# Side-chain swaps in a nanobody against a bacterial GIY-YIG domain-containing protein

The target is a bacterial GIY-YIG domain-containing protein: MENWTLTWTKLTPLEKKSVEALPNDLPGVYRLSYKAEDGNYYVFYVGKAEDINVRLSQHLSPNEDNVCIKNYISTKSCFFRYAKITESYIRDAAEKQMYKQHEPTCNDKEPDGRDDVKVNLT

The starting nanobody, numbered sequentially along the chain, is: QVQLQESGGGLVQAGGSLRLSCAASGSTSSIQIMGWYRQAPGKQRELLASIMSTGGTDYADSVKDRFTISRDNAKNTVYLQINSLKPEDTAVYYCNSEVALSPRYFRFYWGQGTQVTVSS

Predicted complex (target, then binder):
Amino acid sequence: MENWTLTWTKLTPLEKKSVEALPNDLPGVYRLSYKAEDGNYYVFYVGKAEDINVRLSQHLSPNEDNVCIKNYISTKSCFFRYAKITESYIRDAAEKQMYKQHEPTCNDKEPDGRDDVKVNLT
Amino acid sequence: QVQLQESGGGLVQAGGSLRLSCAASGSTSSIQIMGWYRQAPGKQRELLASIMSTGGTDYADSVKDRFTISRDNAKNTVYLQINSLKPEDTAVYYCNSEVALSPRYFRFYWGQGTQVTVSS
Repeated sequence: MENWTLTWTKLTPLEKKSVEALPNDLPGVYRLSYKAEDGNYYVFYVGKAEDINVRLSQHLSPNEDNVCIKNYISTKSCFFRYAKITESYIRDAAEKQMYKQHEPTCNDKEPDGRDDVKVNLT
Repeated sequence: QVQLQESGGGLVQAGGSLRLSCAASGSTSSIQIMGWYRQAPGKQRELLASIMSTGGTDYADSVKDRFTISRDNAKNTVYLQINSLKPEDTAVYYCNSEVALSPRYFRFYWGQGTQVTVSS
């Protein structure tokens, strides 16, 4: 059983300026959240990418295929947080565990991930 | 819900040091991250340092050689040691906490702030 602890970035507004400021070649996992009127932040999407800069730019694009994500981005104040993970199999495990933990509204199916790799999501 | 109380601010001469404290009360077991921010007059609030419940720390580049964040788990208190103070460090210093209210959502709580004034 491998065991990993992630280093998460601060919560950042999900907008073009912030995403363009990200490093290139940024492999890892990320979470999308929105700020609700009750003052709470709700996680609505979890993802992984070989380059988080590119993936977040796609989410902000008019061509975003996930209607649920597009709807939150257009109607709510949205934010992102990421953790750099160089190894693909660790990203897979992290994504699966985030899906299970957060039950995000906009993820359609459970990601594939190894059960023998534990990722501490905090 | 979490309440945060800062203390330790005051007037200090340039080159001096202060230790700021942030005592947390309420539902403190749900705190994920605590951080220190400051806001000078006419400036935006800036993050200085943060500490995770697991012990990991992070610092703004502008202060990482002079400021140290630490915590006392028994007292639910986070400290910011601020050394080699400059007049530019004059600001209200705020404590902040990120609290996981459930697996699905989280919230930020803020203290009222403590004034640090650095004289030449």

Nothing here is measured in a laboratory: the structures are predictions, and every effect is judged by computation.

## 1. Y105N

The first variant replaces Y105, a tyrosine in the nanobody's CDR3 loop that lies against target strand residues N40 and Y42. The modelled interaction gets weaker, and the starting design remains the parent. Asparagine still reaches Y42 but misses N40, and binder P103 loses contact with target Q101. The small amide probably cannot cover as much of the strand as an aromatic ring does.

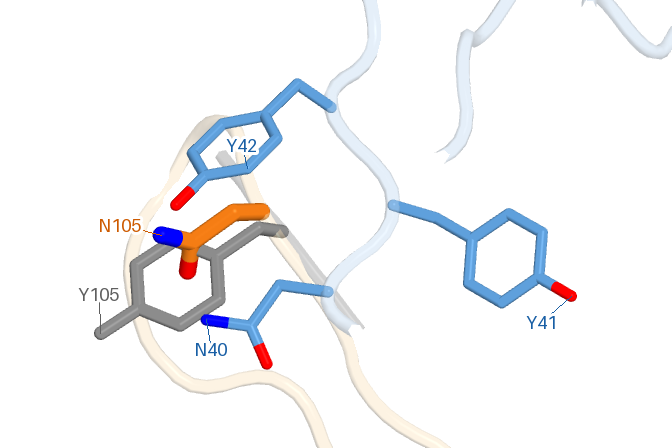
Y105N beside target N40, Y41 and Y42, with the old side chain in gray, the new one in orange and target residues in blue. In every panel, a dashed line is a polar contact in that particular model; a bond that most other predictions lack is treated as absent in the text.

## 2. T54Y

In CDR2, T54 only grazes T122, the last residue of the target. Swapping it for tyrosine leaves the modelled interaction essentially unchanged, so the parent stays. The ring makes the same marginal contact as the threonine, and its extra surface apparently goes unused in this pose.

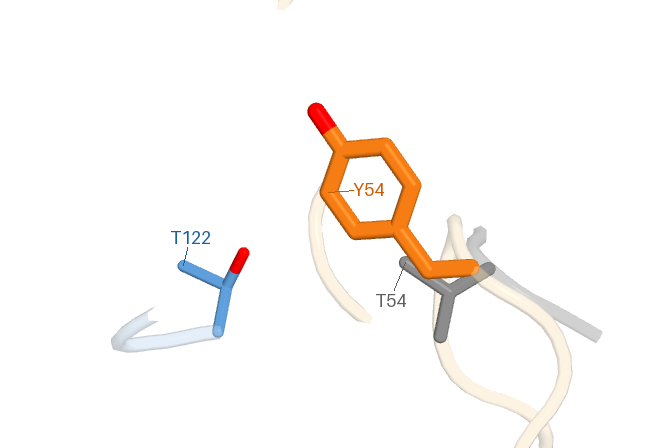
T54Y near target T122.

## 3. E98D

CDR3 residue E98 forms a salt bridge with R81 on a target strand. Aspartate keeps the negative charge on a side chain shorter by one methylene group. The modelled interaction becomes much weaker, and E98 is retained. No reliable placement is predicted for the variant, so its contacts cannot be read. A plausible explanation is that the bridge to R81 needs the full reach of glutamate.

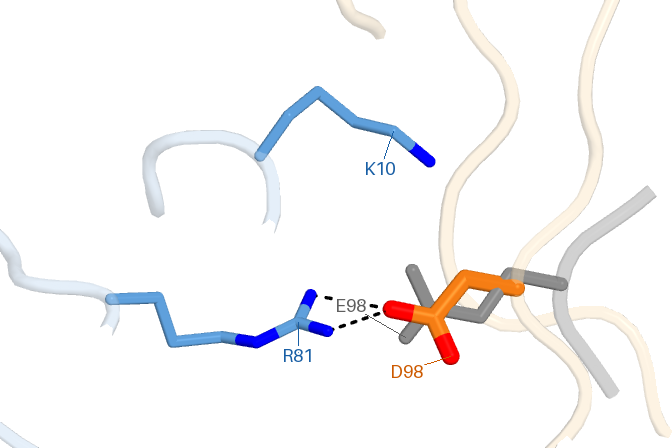
E98D with target K10 and R81.

## 4. I33E

I33, in the binder's CDR1, has no consistent contact with the target. With glutamate in its place, the modelled interaction gets stronger, and this variant becomes the parent. E33 lies against target loop residue K10 and forms a salt bridge with it. The gain probably comes from giving the lysine's positive charge a partner, which isoleucine cannot provide.

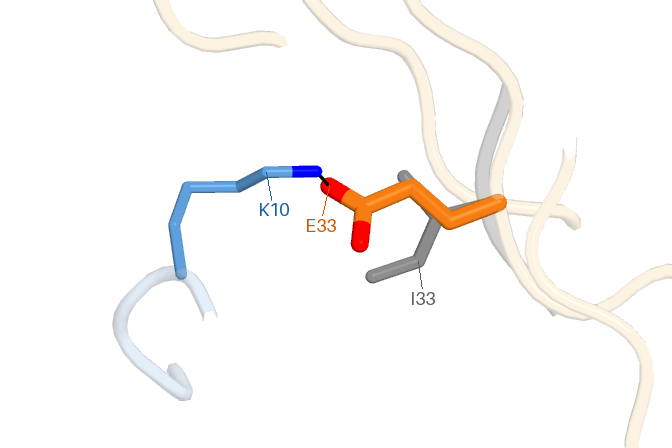
I33E beside target K10.

## 5. Q32N, E33Q and T54Y

This variant combines swaps in CDR1 and CDR2. In the parent, Q32 just brushes target T122, E33 pairs with target K10, and T54 has no lasting contact. The modelled interaction is much stronger, and all three swaps are carried forward.

N32 now rests on T122. Q33 gives up the salt bridge but stays against K10, and hydrogen-bonds to target R81 and the backbone of target L11. Unlike a carboxylate, its amide can both donate and accept hydrogen bonds. Y54 covers target T7 and W8 and hydrogen-bonds to the W8 backbone. Binder M52 also comes to lie on target T9 and K10, and binder D58 on K10. In exchange, binder R104 loses its backbone hydrogen bond with target V43, and binder F106 leaves target S33.

The broader hold on the target loop from T7 to L11 is the likely source of the gain, but no single swap can take the credit. T54Y alone was neutral, so any benefit from it seems to depend on its surroundings.

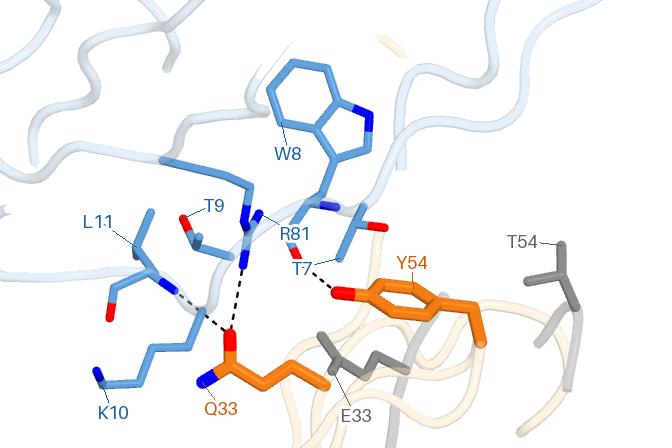
E33Q and T54Y with target residues T7 to L11 and R81.

## 6. Y54T, D58N and R107E

In CDR2, Y54 lies on target T7 and W8 and bonds to the W8 backbone, while D58 forms a salt bridge with target K10. In CDR3, R107 rests on target G39 and hydrogen-bonds to N40 and the backbone of D38. Replacing all three makes the modelled interaction much weaker, and the parent is kept.

The complex is too uncertain for new contacts to be assigned. The variant removes a ring, neutralizes a partner of K10 and puts an acid near the acidic D38. Any of these could contribute.

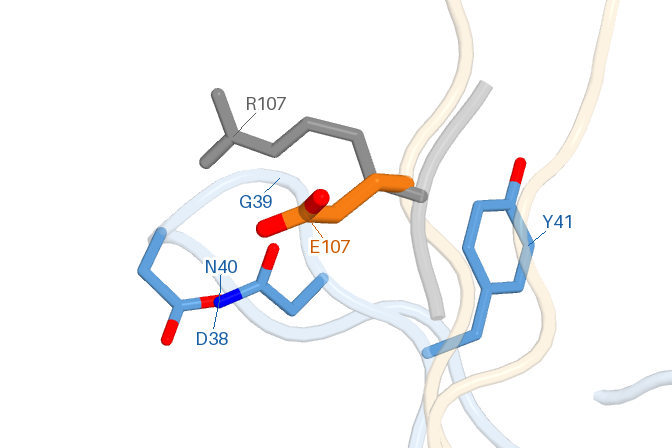
R107E, with the variant laid onto the earlier design's pose, beside target D38, G39, N40 and Y41.

## 7. M52F, R104K and F108G

CDR2 residue M52 sits against target T9 and K10. In CDR3, R104 forms a salt bridge with target E103, and F108 lies on target L11 and Y41. Together the swaps greatly weaken the modelled interaction, and none is adopted.

The prediction yields no dependable pose. Glycine removes a hydrophobic side chain and may loosen CDR3, phenylalanine is bulkier and stiffer than methionine, and lysine keeps arginine's charge with fewer hydrogen-bond donors. Their effects cannot be separated here.

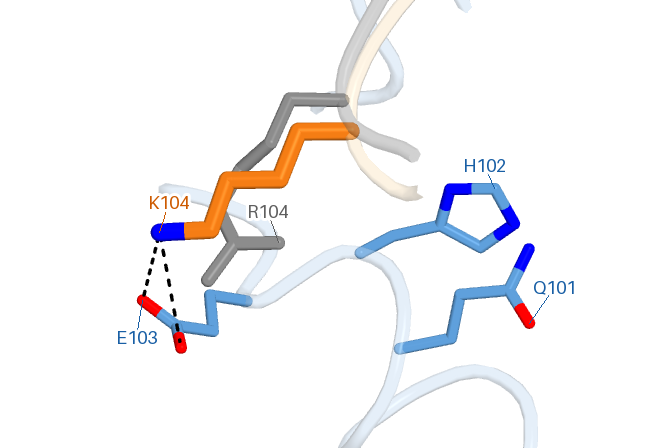
R104K near target Q101, H102 and E103.

## 8. T28I

T28, in CDR1, makes no persistent contact with the target. Changing it to isoleucine strengthens the modelled interaction, and the variant takes over as parent. I28 has no regular partner on the target either, so the contacts do not explain the gain. An indirect effect on the shape of CDR1 is possible.

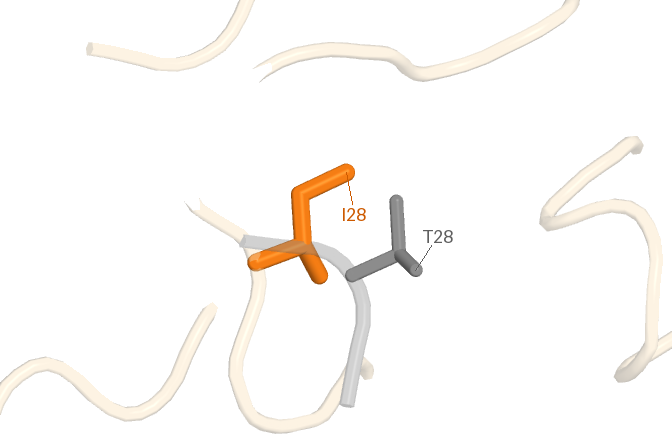
T28I, with the old binder laid onto the new pose and no target residue close enough to be drawn.

## 9. F106L

The ring of CDR3 residue F106 lies against target L11 and Y41, while its backbone hydrogen-bonds to that of Y41. Leucine is also hydrophobic, but smaller and branched. The modelled interaction gets much weaker, so phenylalanine stays.

L106 preserves the backbone bond and the packing on Y41 but no longer reaches L11. Binder Q33 also loses its hydrogen bonds to target L11 and R81, although binder P103 gains a backbone hydrogen bond to target H102. The ring probably fills the space between L11 and Y41 in a way that also steadies the neighbouring polar contacts.

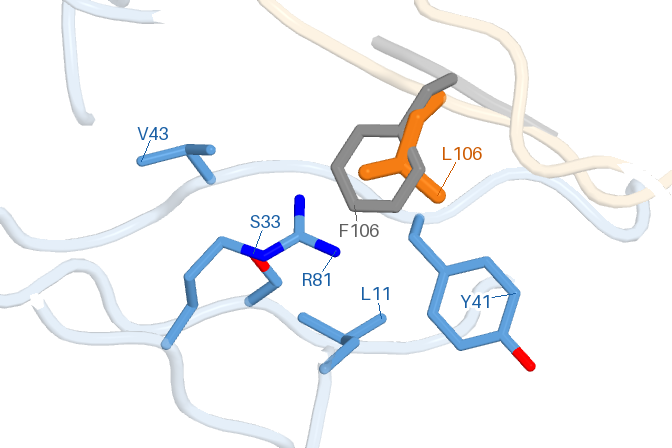
F106L among target L11, S33, Y41, V43 and R81.

## 10. S50T

S50 in CDR2 touches target K10, and threonine adds a methyl group while keeping the hydroxyl. The modelled interaction hardly changes, and the parent stands. T50 touches K10 as serine did, which suggests that the methyl fits but adds nothing useful.

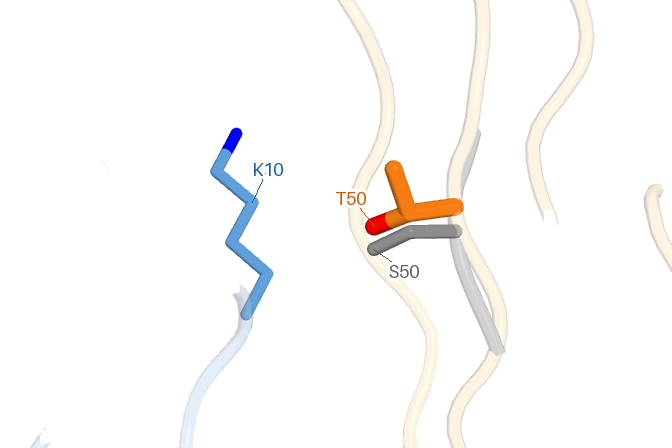
S50T beside target K10.

## 11. S50N, E98R and F106M

These swaps alter the contact of binder S50 with target K10, the salt bridge from binder E98 to target R81, and the packing of binder F106 on target L11 and Y41. The result is a much weaker modelled interaction, and the variant is dropped.

It has no trustworthy pose. Arginine at position 98 would face the like charge of R81, and methionine at 106 lacks the ring. Both positions have proved sensitive on their own, but the loss cannot be divided between them and S50N.

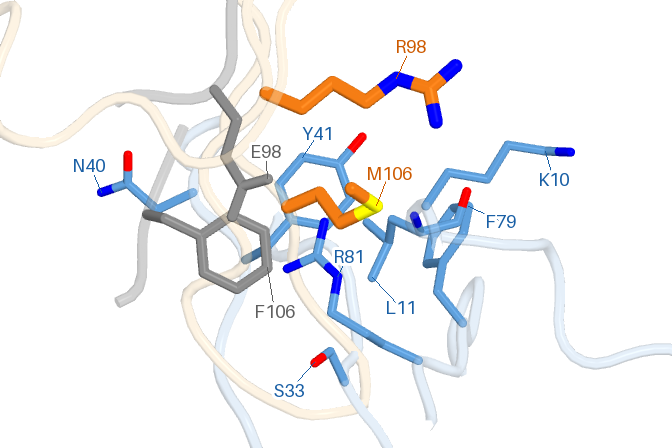
F106M and E98R, with the variant laid onto the earlier design's pose, among target K10, L11, S33, N40, Y41, F79 and R81.

## 12. S53A

CDR2 residue S53 has no stable contact with the target. Removing its hydroxyl leaves the modelled interaction about as strong as before, and the parent is unchanged.

A53 skims target T122. Binder Y54 loses target T7 and its hydrogen bond to W8 but gains N120, while binder M52 picks up W8 and binder P103 makes a backbone hydrogen bond to target H102. These gains and losses may roughly cancel.

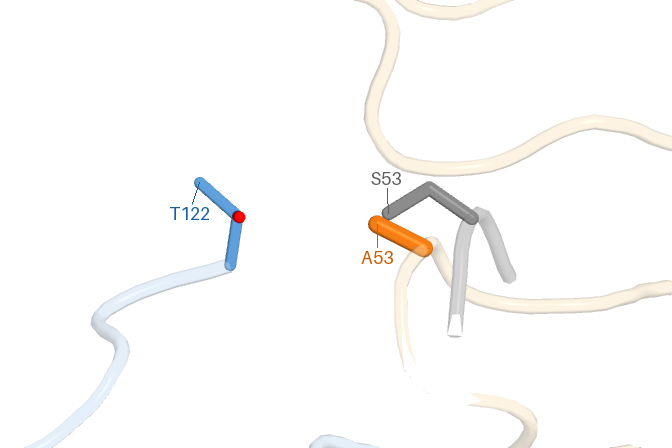
S53A near target T122.

## 13. F106D

Here a small, charged aspartate replaces the F106 ring that lies on target L11 and Y41. The modelled interaction weakens sharply, and the swap is discarded. No convincing pose emerges. A carboxylate would be costly to shield from water beside these largely nonpolar side chains. Since leucine also fell short, the site seems to need size and shape as well as hydrophobicity.

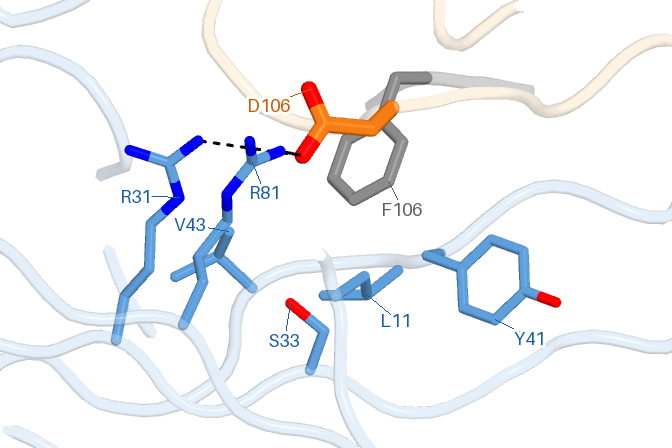
F106D among target L11, R31, S33, Y41, V43 and R81.

## 14. Q33I, E98D and Y105S

In the parent, Q33 touches target K10 and hydrogen-bonds to R81 and the L11 backbone. E98 also pairs with R81, and Y105 covers target N40 and Y42. With all three swapped, the modelled interaction is far weaker, and the parent is retained.

The binder cannot be placed with confidence. Isoleucine has no side-chain hydrogen bonds to offer, aspartate shortens the reach to R81, and serine removes the ring. E98D alone was very costly in the starting design and might suffice here, though the others may add to the loss.

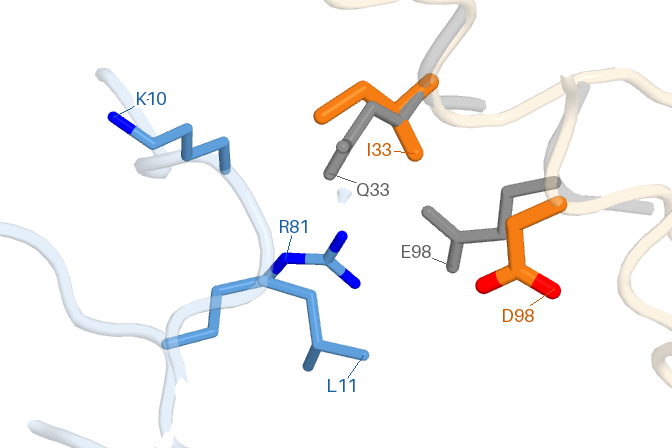
Q33I and E98D, with the variant laid onto the earlier design's pose, beside target K10, L11 and R81.

## 15. D58N

D58 in CDR2 lies against target K10 and forms a salt bridge with it. Asparagine has nearly the same shape without the charge. The modelled interaction becomes much weaker, so D58 is kept.

N58 leaves K10 and hydrogen-bonds to the backbone of target W8. Binder Q33 loses its contacts with K10, L11 and R81. New contacts from binder Y54 to target T5 and T122, and from binder P103 to target H102, do not compensate. The charge pair probably holds the target loop in the position that Q33 needs.

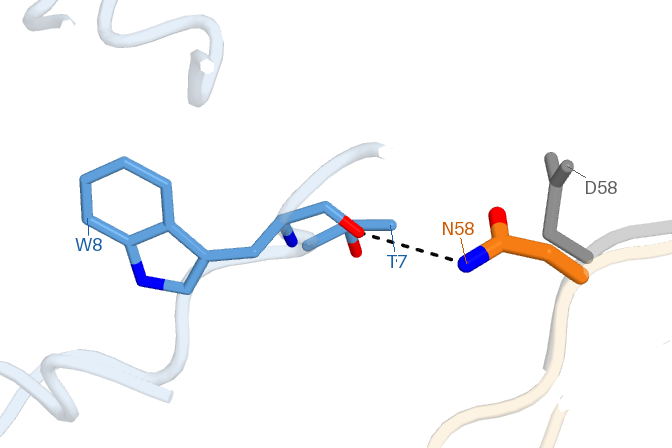
D58N, with the old binder laid onto the new pose, near target T7 and W8.

## 16. Q33A

Alanine trims the CDR1 glutamine that touches target K10 and hydrogen-bonds to R81 and the L11 backbone. A much weaker modelled interaction follows, and the parent stays.

A33 has no consistent target contact. Binder S53 gains a hydrogen bond to the backbone of target T122, binder P103 bonds to target H102, and binder F106 meets target S33, but these do not make up the loss. Position 33 appears to need a long polar side chain, which also fits the earlier gain of glutamate over isoleucine.

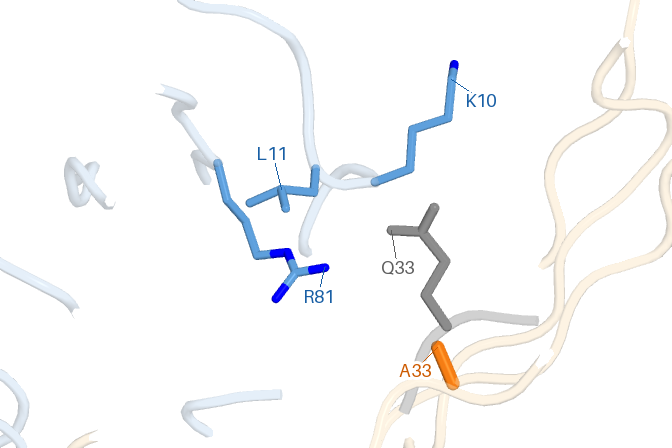
Q33A with target K10, L11 and R81.

## What the predictions favor against this target

The best design is variant 8, which carries T28I, Q32N, I33Q and T54Y. Its modelled interaction is much stronger than that of the starting nanobody, and its interface is predicted with confidence.

Its sequence is: QVQLQESGGGLVQAGGSLRLSCAASGSISSINQMGWYRQAPGKQRELLASIMSYGGTDYADSVKDRFTISRDNAKNTVYLQINSLKPEDTAVYYCNSEVALSPRYFRFYWGQGTQVTVSS

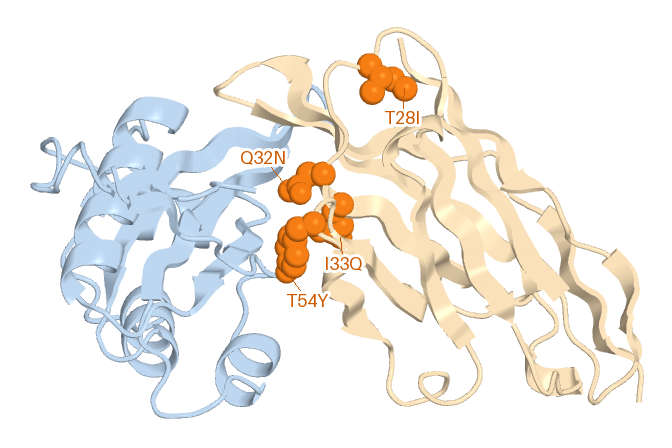
The whole final complex, with the target in pale blue, the binder in pale orange and the side chains that differ from the start as orange spheres.

The predictions favor a binder that surrounds target K10 and supplies polar partners for target R81. This calls for an acid at binder position 58 to pair with K10, a glutamate at 98 to reach R81, and a long polar residue at 33, where glutamine links R81 to the L11 backbone. Binder S50 and framework L47 also lie against K10, while M52 and Y54 extend the contact over target T7 to T9.

Along the target strand, the predictions favor aromatic side chains: F106 between target L11 and Y41, and Y105 over N40 and Y42. Binder F108 adds packing on L11 and Y41, R104 pairs with target E103, and R107 contacts D38 to N40, although these three were changed only in combinations. Small swaps at binder positions 50 and 53 are tolerated, and isoleucine at 28 is favored for reasons the contacts leave open.

The changes to avoid are neutralizing D58, shortening E98, trimming Q33 to alanine, and replacing the ring at 105 or 106 with a smaller side chain. Even the conservative swaps D58N, E98D and F106L greatly weaken the modelled interaction.